Nanobody variants against Clostridium ferrous iron transport protein A

Target, ferrous iron transport protein A from Clostridium: MLPINLVKEGEIVEIQKLALKEDFAKRMMEIGLVAGNKITVVKNDGRCIIISIGESRFALDMTLARKIMIKE

Starting nanobody, numbered sequentially along the chain: QVQLQESGGGLVQAGGSLRLSCAASGYSISNYIMAWYRQAPGKEREFVAAISESGYTIDADSVKGRFTISRDNAKNTVYLQMNSLKPEDTAVYYCAAIPVADDEDSDYWGQGTQVTVSS

Backbone model:
Amino acid sequence: MLPINLVKEGEIVEIQKLALKEDFAKRMMEIGLVAGNKITVVKNDGRCIIISIGESRFALDMTLARKIMIKE
Amino acid sequence: QVQLQESGGGLVQAGGSLRLSCAASGYSISNYIMAWYRQAPGKEREFVAAISESGYTIDADSVKGRFTISRDNAKNTVYLQMNSLKPEDTAVYYCAAIPVADDEDSDYWGQGTQVTVSS
Repeated sequence: MLPINLVKEGEIVEIQKLALKEDFAKRMMEIGLVAGNKITVVKNDGRCIIISIGESRFALDMTLARKIMIKE
Repeated sequence: QVQLQESGGGLVQAGGSLRLSCAASGYSISNYIMAWYRQAPGKEREFVAAISESGYTIDADSVKGRFTISRDNAKNTVYLQMNSLKPEDTAVYYCAAIPVADDEDSDYWGQGTQVTVSS
């Protein structure tokens, strides 16, 4: 598995797990960061990561992004 | 605790090659994502390449086709083969171990090794 901050922009990836403490993980799951869900990395310039989940876009800081594990 | 030590840096002319090594101690790296980052003077640290615990590799566009990350779990060591070096590759190179387990919050970092590419 790889953290999402290493995924190039334009890629579609599948979430494998969230390496987050339970309370924060539950909050992230509410926006669609759930194991098996596919998301798009819209922007990744190494500082700012924007993902798309369905029709919604979310900006991630690097502390959060490095905890979202995706399938290879 | 994973402890990381980089080696193999130095001065090299443009077009040359270097091989960096990152020796790990404490625990096996077999369950870690291993990565190389670099930091040039006055710039932010940037991603270079990563290799997953299963051996899947990714690299930054700036080094694609020139740098190759590899791992040898039996030697507890990660390598970065750097070919066709350019002056813009001049930086301190850092090895990192990224845990995949839920109960490990911290990444592990080496102290870095200097790579200087002269024109």

All structures and binding effects described here were predicted by computation, and none was measured.

Trial 1 made the swap I58N in CDR2 of the starting nanobody, the first parent. I58 had rested against target L2 and L6. Predicted affinity fell sharply, and the variant could not be placed reliably. A polar amide probably suited the two leucines poorly.

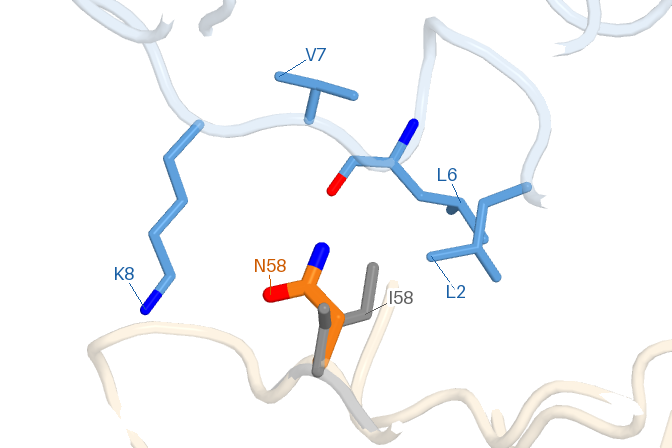
I58N laid onto the parent's pose near target L2, L6, V7 and K8, with the old side chain gray, the new one orange and target residues blue. Each close-up shows one of several predicted models, with close polar atoms joined by dashes; the text counts only contacts that most of the models share.

Trial 2 tried Y56L in CDR2, where the tyrosine lay against target L2 and E72. The result was a large predicted loss, with no dependable binding geometry. Leucine is hydrophobic but may have lacked the reach and broad face of the ring.

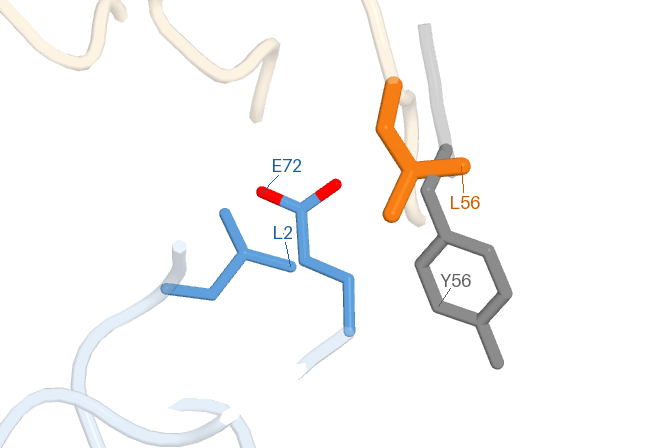
Y56L beside target L2 and E72.

Trial 3 combined V100T and D102E in CDR3. V100 had contacted target M1 and hydrogen bonded through its backbone to target K17, with which D102 formed a salt bridge. Predicted affinity rose greatly, and this variant became the parent. T100 kept both of valine's contacts, while E102 exchanged the salt bridge for packing against target A19 and L20. Glutamate's extra methylene may have brought that loop within reach, but neither swap was tested alone.

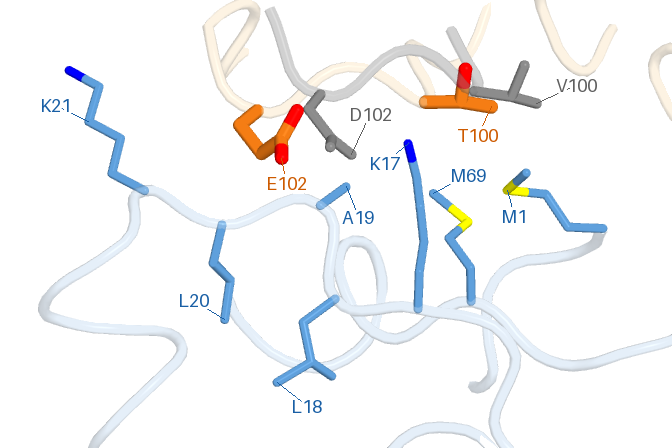
V100T and D102E with target M1, K17, A19, L20 and their neighbors.

Trial 4 introduced S54K in CDR2, replacing a serine hydrogen bonded to target E72. The swap was predicted to be very damaging, and the complex became uncertain. Despite its complementary charge, lysine was perhaps too long to replace a close hydroxyl contact.

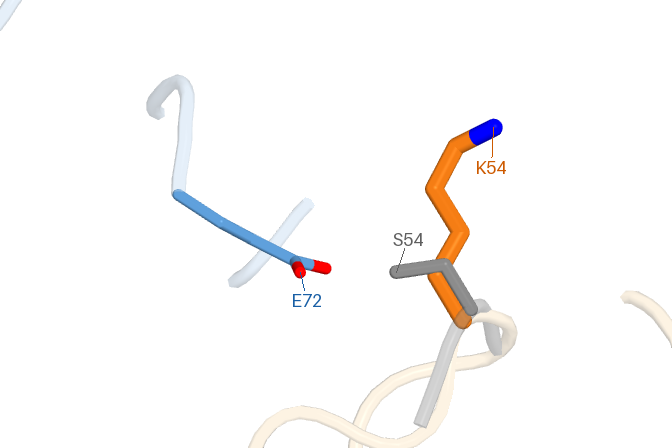
S54K next to target E72.

Trial 5 tested S52N in CDR2. S52 had sat against target L2 and hydrogen bonded to target E72. Predicted affinity fell. N52 kept a bond to E72 and added one to the backbone of target M1, but the L2 packing disappeared, as did the bond from binder S54 to E72. The larger residue seemingly disturbed the loop, at a cost not repaid by separating binder E53 from the like-charged E72.

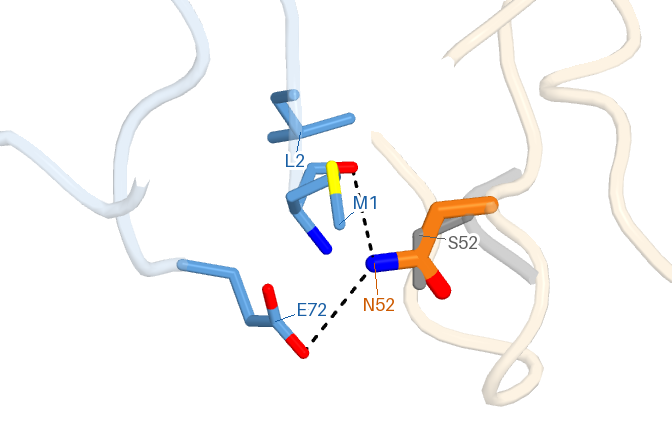
S52N among target M1, L2 and E72.

Trial 6 made E53V in CDR2. The glutamate had hydrogen bonded to the backbone of target M1 while lying near the negative target E72. A large predicted loss followed, without a trustworthy pose. The hydrogen bond may have mattered more than any repulsion removed.

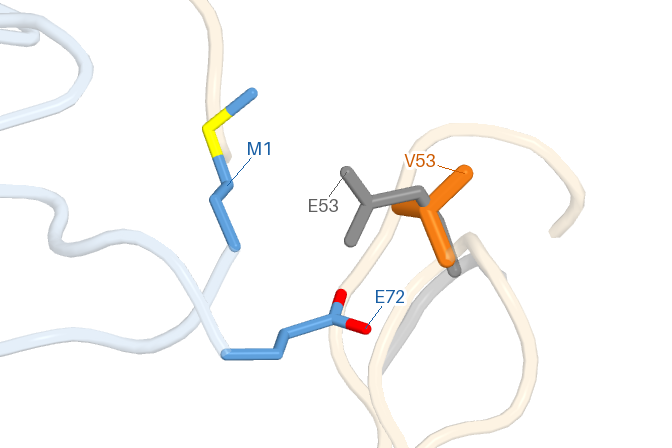
E53V with target M1 and E72.

Trial 7 applied E102L to the CDR3 glutamate that leaned on target A19 and L20. Predicted affinity dropped steeply, and no convincing complex emerged. Although those neighbors are hydrophobic, the acid may have been useful with target K17 and K21 nearby.

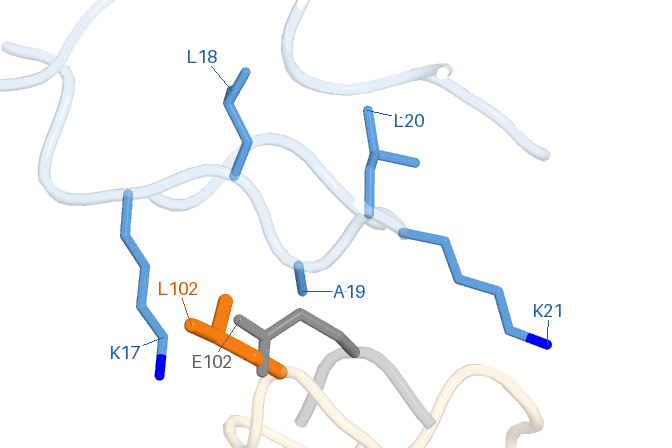
E102L along target residues K17 to K21.

Trial 8 paired S52W with P99M in CDR3. S52 had engaged target L2 and E72, whereas P99 only grazed target M69. Together the swaps were predicted to be severely damaging, leaving the binding mode unresolved. Tryptophan may have crowded the site, or losing proline may have loosened CDR3.

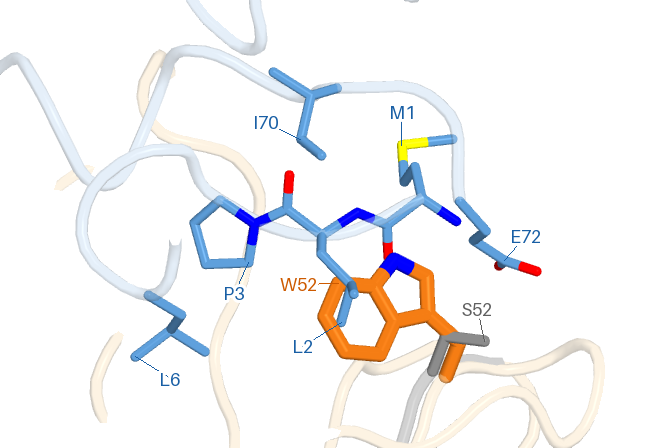
S52W laid onto the parent's pose near target M1, L2, P3, L6 and E72.

Trial 9 tried T100R, at the residue that touched target M1 and bonded through its backbone to target K17. This brought a large predicted loss and no reliable placement. Valine and threonine had both fitted here, suggesting a preference for a compact, branched side chain over a long, charged one.

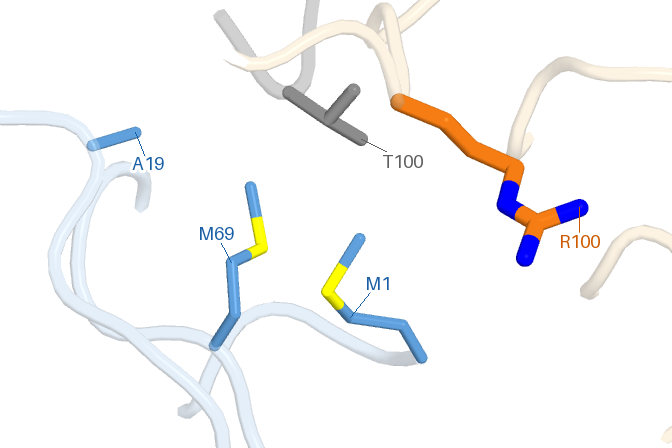
T100R with target M1, A19 and M69.

Trial 10 joined Y56R with S106R in CDR3. Y56 had covered target L2 and E72, and S106 had brushed target R66. Predicted affinity declined. R56 retained only the E72 contact and R106 found no steady partner, though binder D59 gained a backbone hydrogen bond to target K8. Lost leucine packing or added positive charge near R66 could each have contributed.

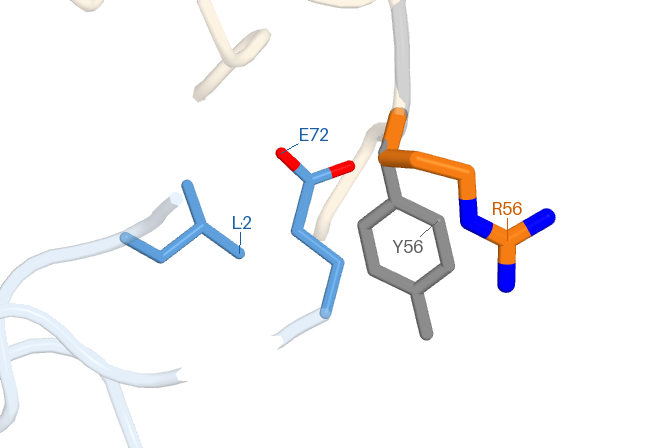
Y56R beside target L2 and E72.

Trial 11 tested E53S, replacing the glutamate bonded to the backbone of target M1. The predicted loss was large, and the pose was uncertain. A small polar residue evidently did not substitute, perhaps because it could not reach that backbone.

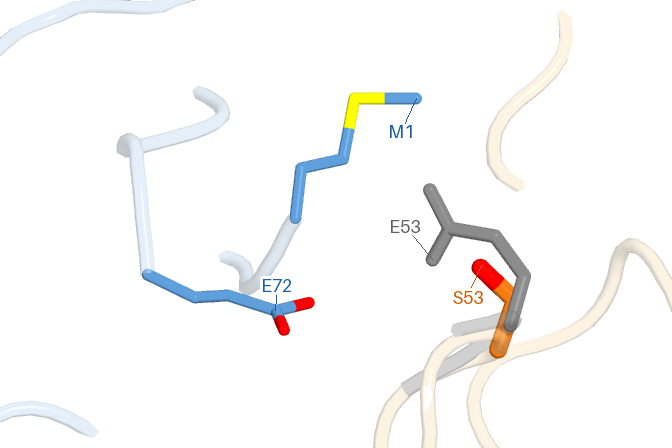
E53S near target M1 and E72.

Trial 12 combined E53G, at the same link to target M1, with S106Y, at the light contact with target R66. Predicted affinity fell heavily, and no new contacts could be assigned with confidence. This agreed with the earlier swaps of E53, although the tyrosine's share was unknown.

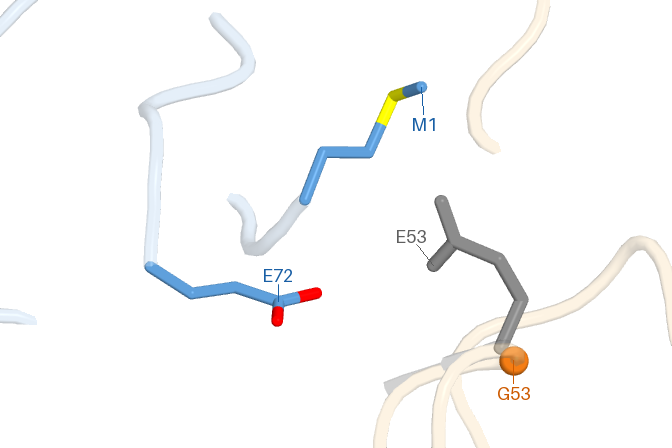
E53G laid onto the parent's pose with target M1 and E72.

Trial 13 made A101V in CDR3, where alanine lightly touched target A19 and K67. The swap was predicted to be damaging. V101 made only marginal contact with those residues and target K17, while binder I33 lost its packing against target M69. The added bulk may have shifted the nanobody without providing useful contact.

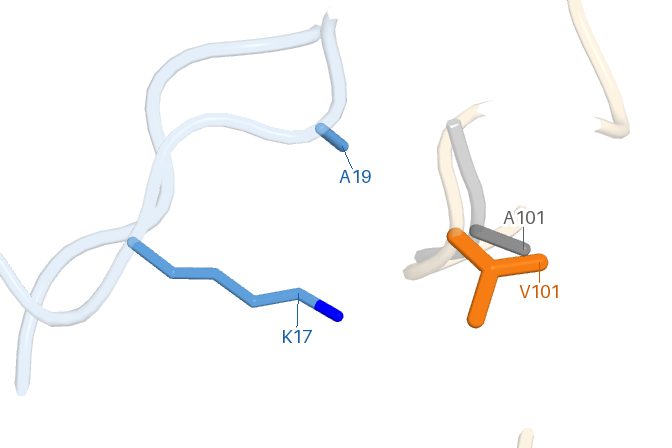
A101V beside target K17 and A19.

Trial 14 brought together E53F and A101I. E53 had bonded to target M1, and A101 had skimmed target A19 and K67. The pair gave a large predicted loss with no settled pose. Both positions had already fared poorly with valine, so either hydrophobic replacement could have been responsible.

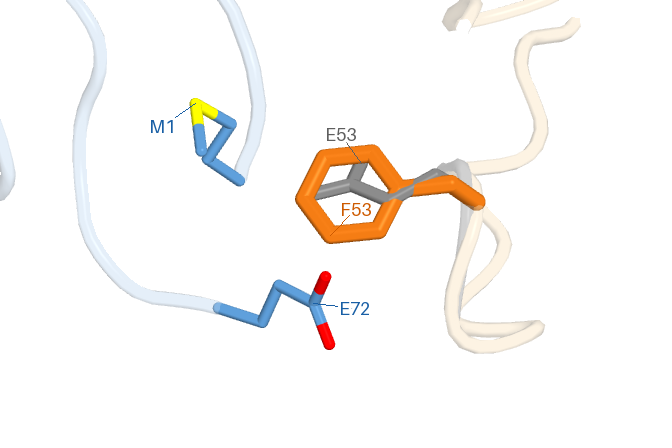
E53F laid onto the parent's pose near target M1 and E72.

Trial 15 introduced S106D at the serine that grazed target R66. Predicted affinity rose, and the swap joined T100 and E102 in the parent. D106 still made only slight contact with R66 in this model. Attraction between opposite charges, which needs no tight packing, was a plausible reason.

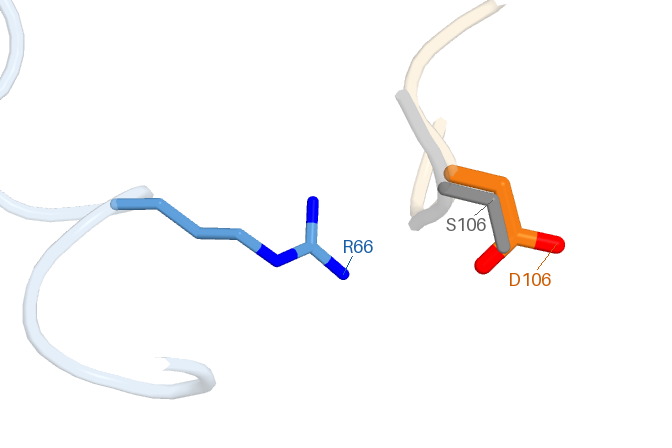
S106D next to target R66.

Trial 16 paired E53S with D59Y in CDR2. In this parent, E53 both packed against target M1 and bonded to its backbone, while D59 scarcely met target K8. The combination was predicted to be highly damaging. S53 had no lasting target contact, and binder I33 came away from target M1 and M69, although Y59 made a backbone hydrogen bond to K8. A looser hold around M1 seemed the likely cause, given the result for E53S alone.

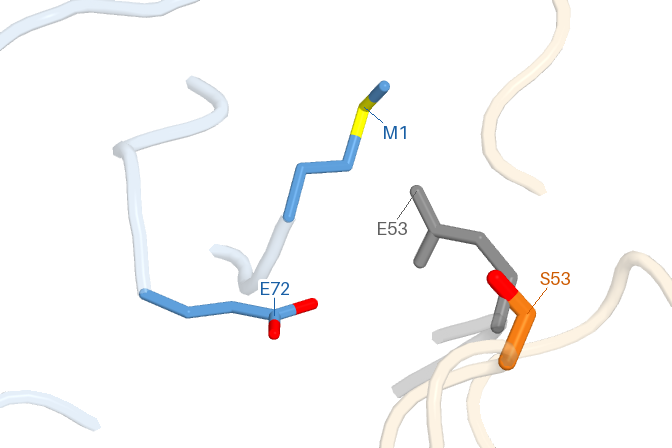
E53S with target M1 and E72.

Trial 17 tried S54A, removing the hydroxyl that bonded to target E72. Predicted affinity fell sharply. A54 kept only a faint contact with E72, and binder I58 lost its packing against target L6. Taken with S54K, this suggested that the position needed a hydrogen bond donor as well as small size.

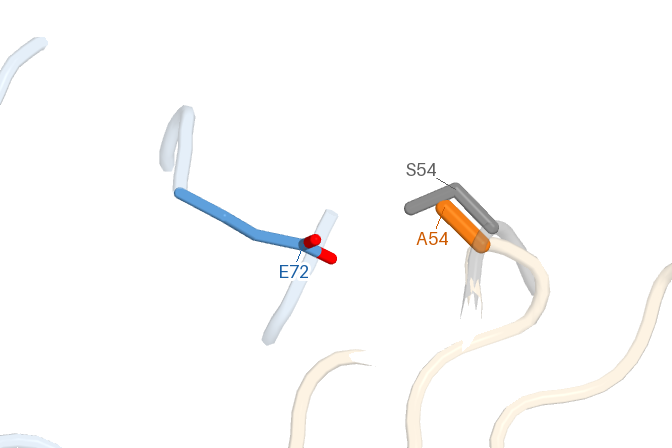
S54A beside target E72.

Trial 18 made A101S, where alanine now lay at the edge of target K17 and A19. The result was a predicted gain, and the swap was kept. S101 had the same marginal contacts, so these did not explain the change. A small polar residue may simply have suited this spot better than alanine or valine.

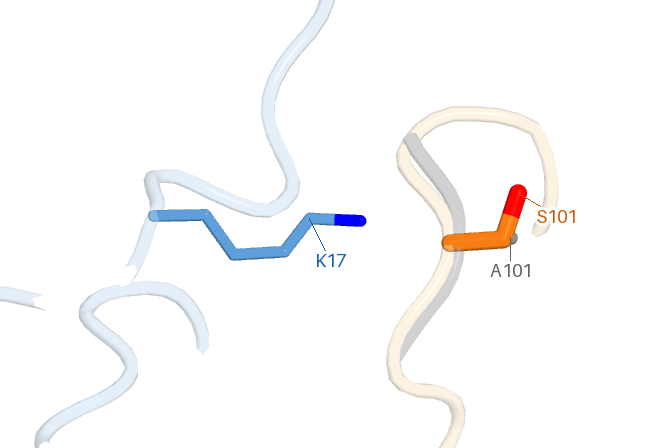
A101S near target K17.

The best design carried V100T, A101S, D102E and S106D, all in CDR3. It showed a large predicted gain over the start, and its interface was modelled with confidence.

Final sequence: QVQLQESGGGLVQAGGSLRLSCAASGYSISNYIMAWYRQAPGKEREFVAAISESGYTIDADSVKGRFTISRDNAKNTVYLQMNSLKPEDTAVYYCAAIPTSEDEDDDYWGQGTQVTVSS

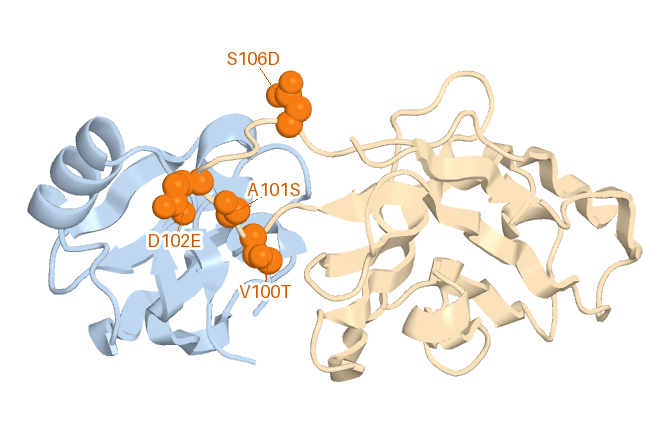
The whole final complex, with the target pale blue, the binder pale orange and side chains that differ from the start as orange spheres.

Overall, the predictions favored a binder that covered target M1, L2 and L6 while hydrogen bonding to target E72. In CDR2, this meant a hydrophobic I58, an aromatic Y56, small hydroxyl residues at 52 and 54, and E53 reaching the backbone of target M1. Binder I33, F47 and I98 added packing in the final model, and framework E44 and D61 formed salt bridges with target R47 and K8, respectively, though these positions were never varied.

In CDR3, the predictions favored compact T100 against target M1 together with E102 against target A19 and L20, a small serine at 101, and an acid at 106. In the final model, binder D106 and D107 both formed salt bridges with target R66, while E104 and D105 made backbone hydrogen bonds to the same helix. The changes to avoid were replacing E53, enlarging S52 or S54, removing the S54 hydroxyl, giving up packing at 56 or 58, and placing arginine at 100, a larger hydrophobic residue at 101 or leucine at 102.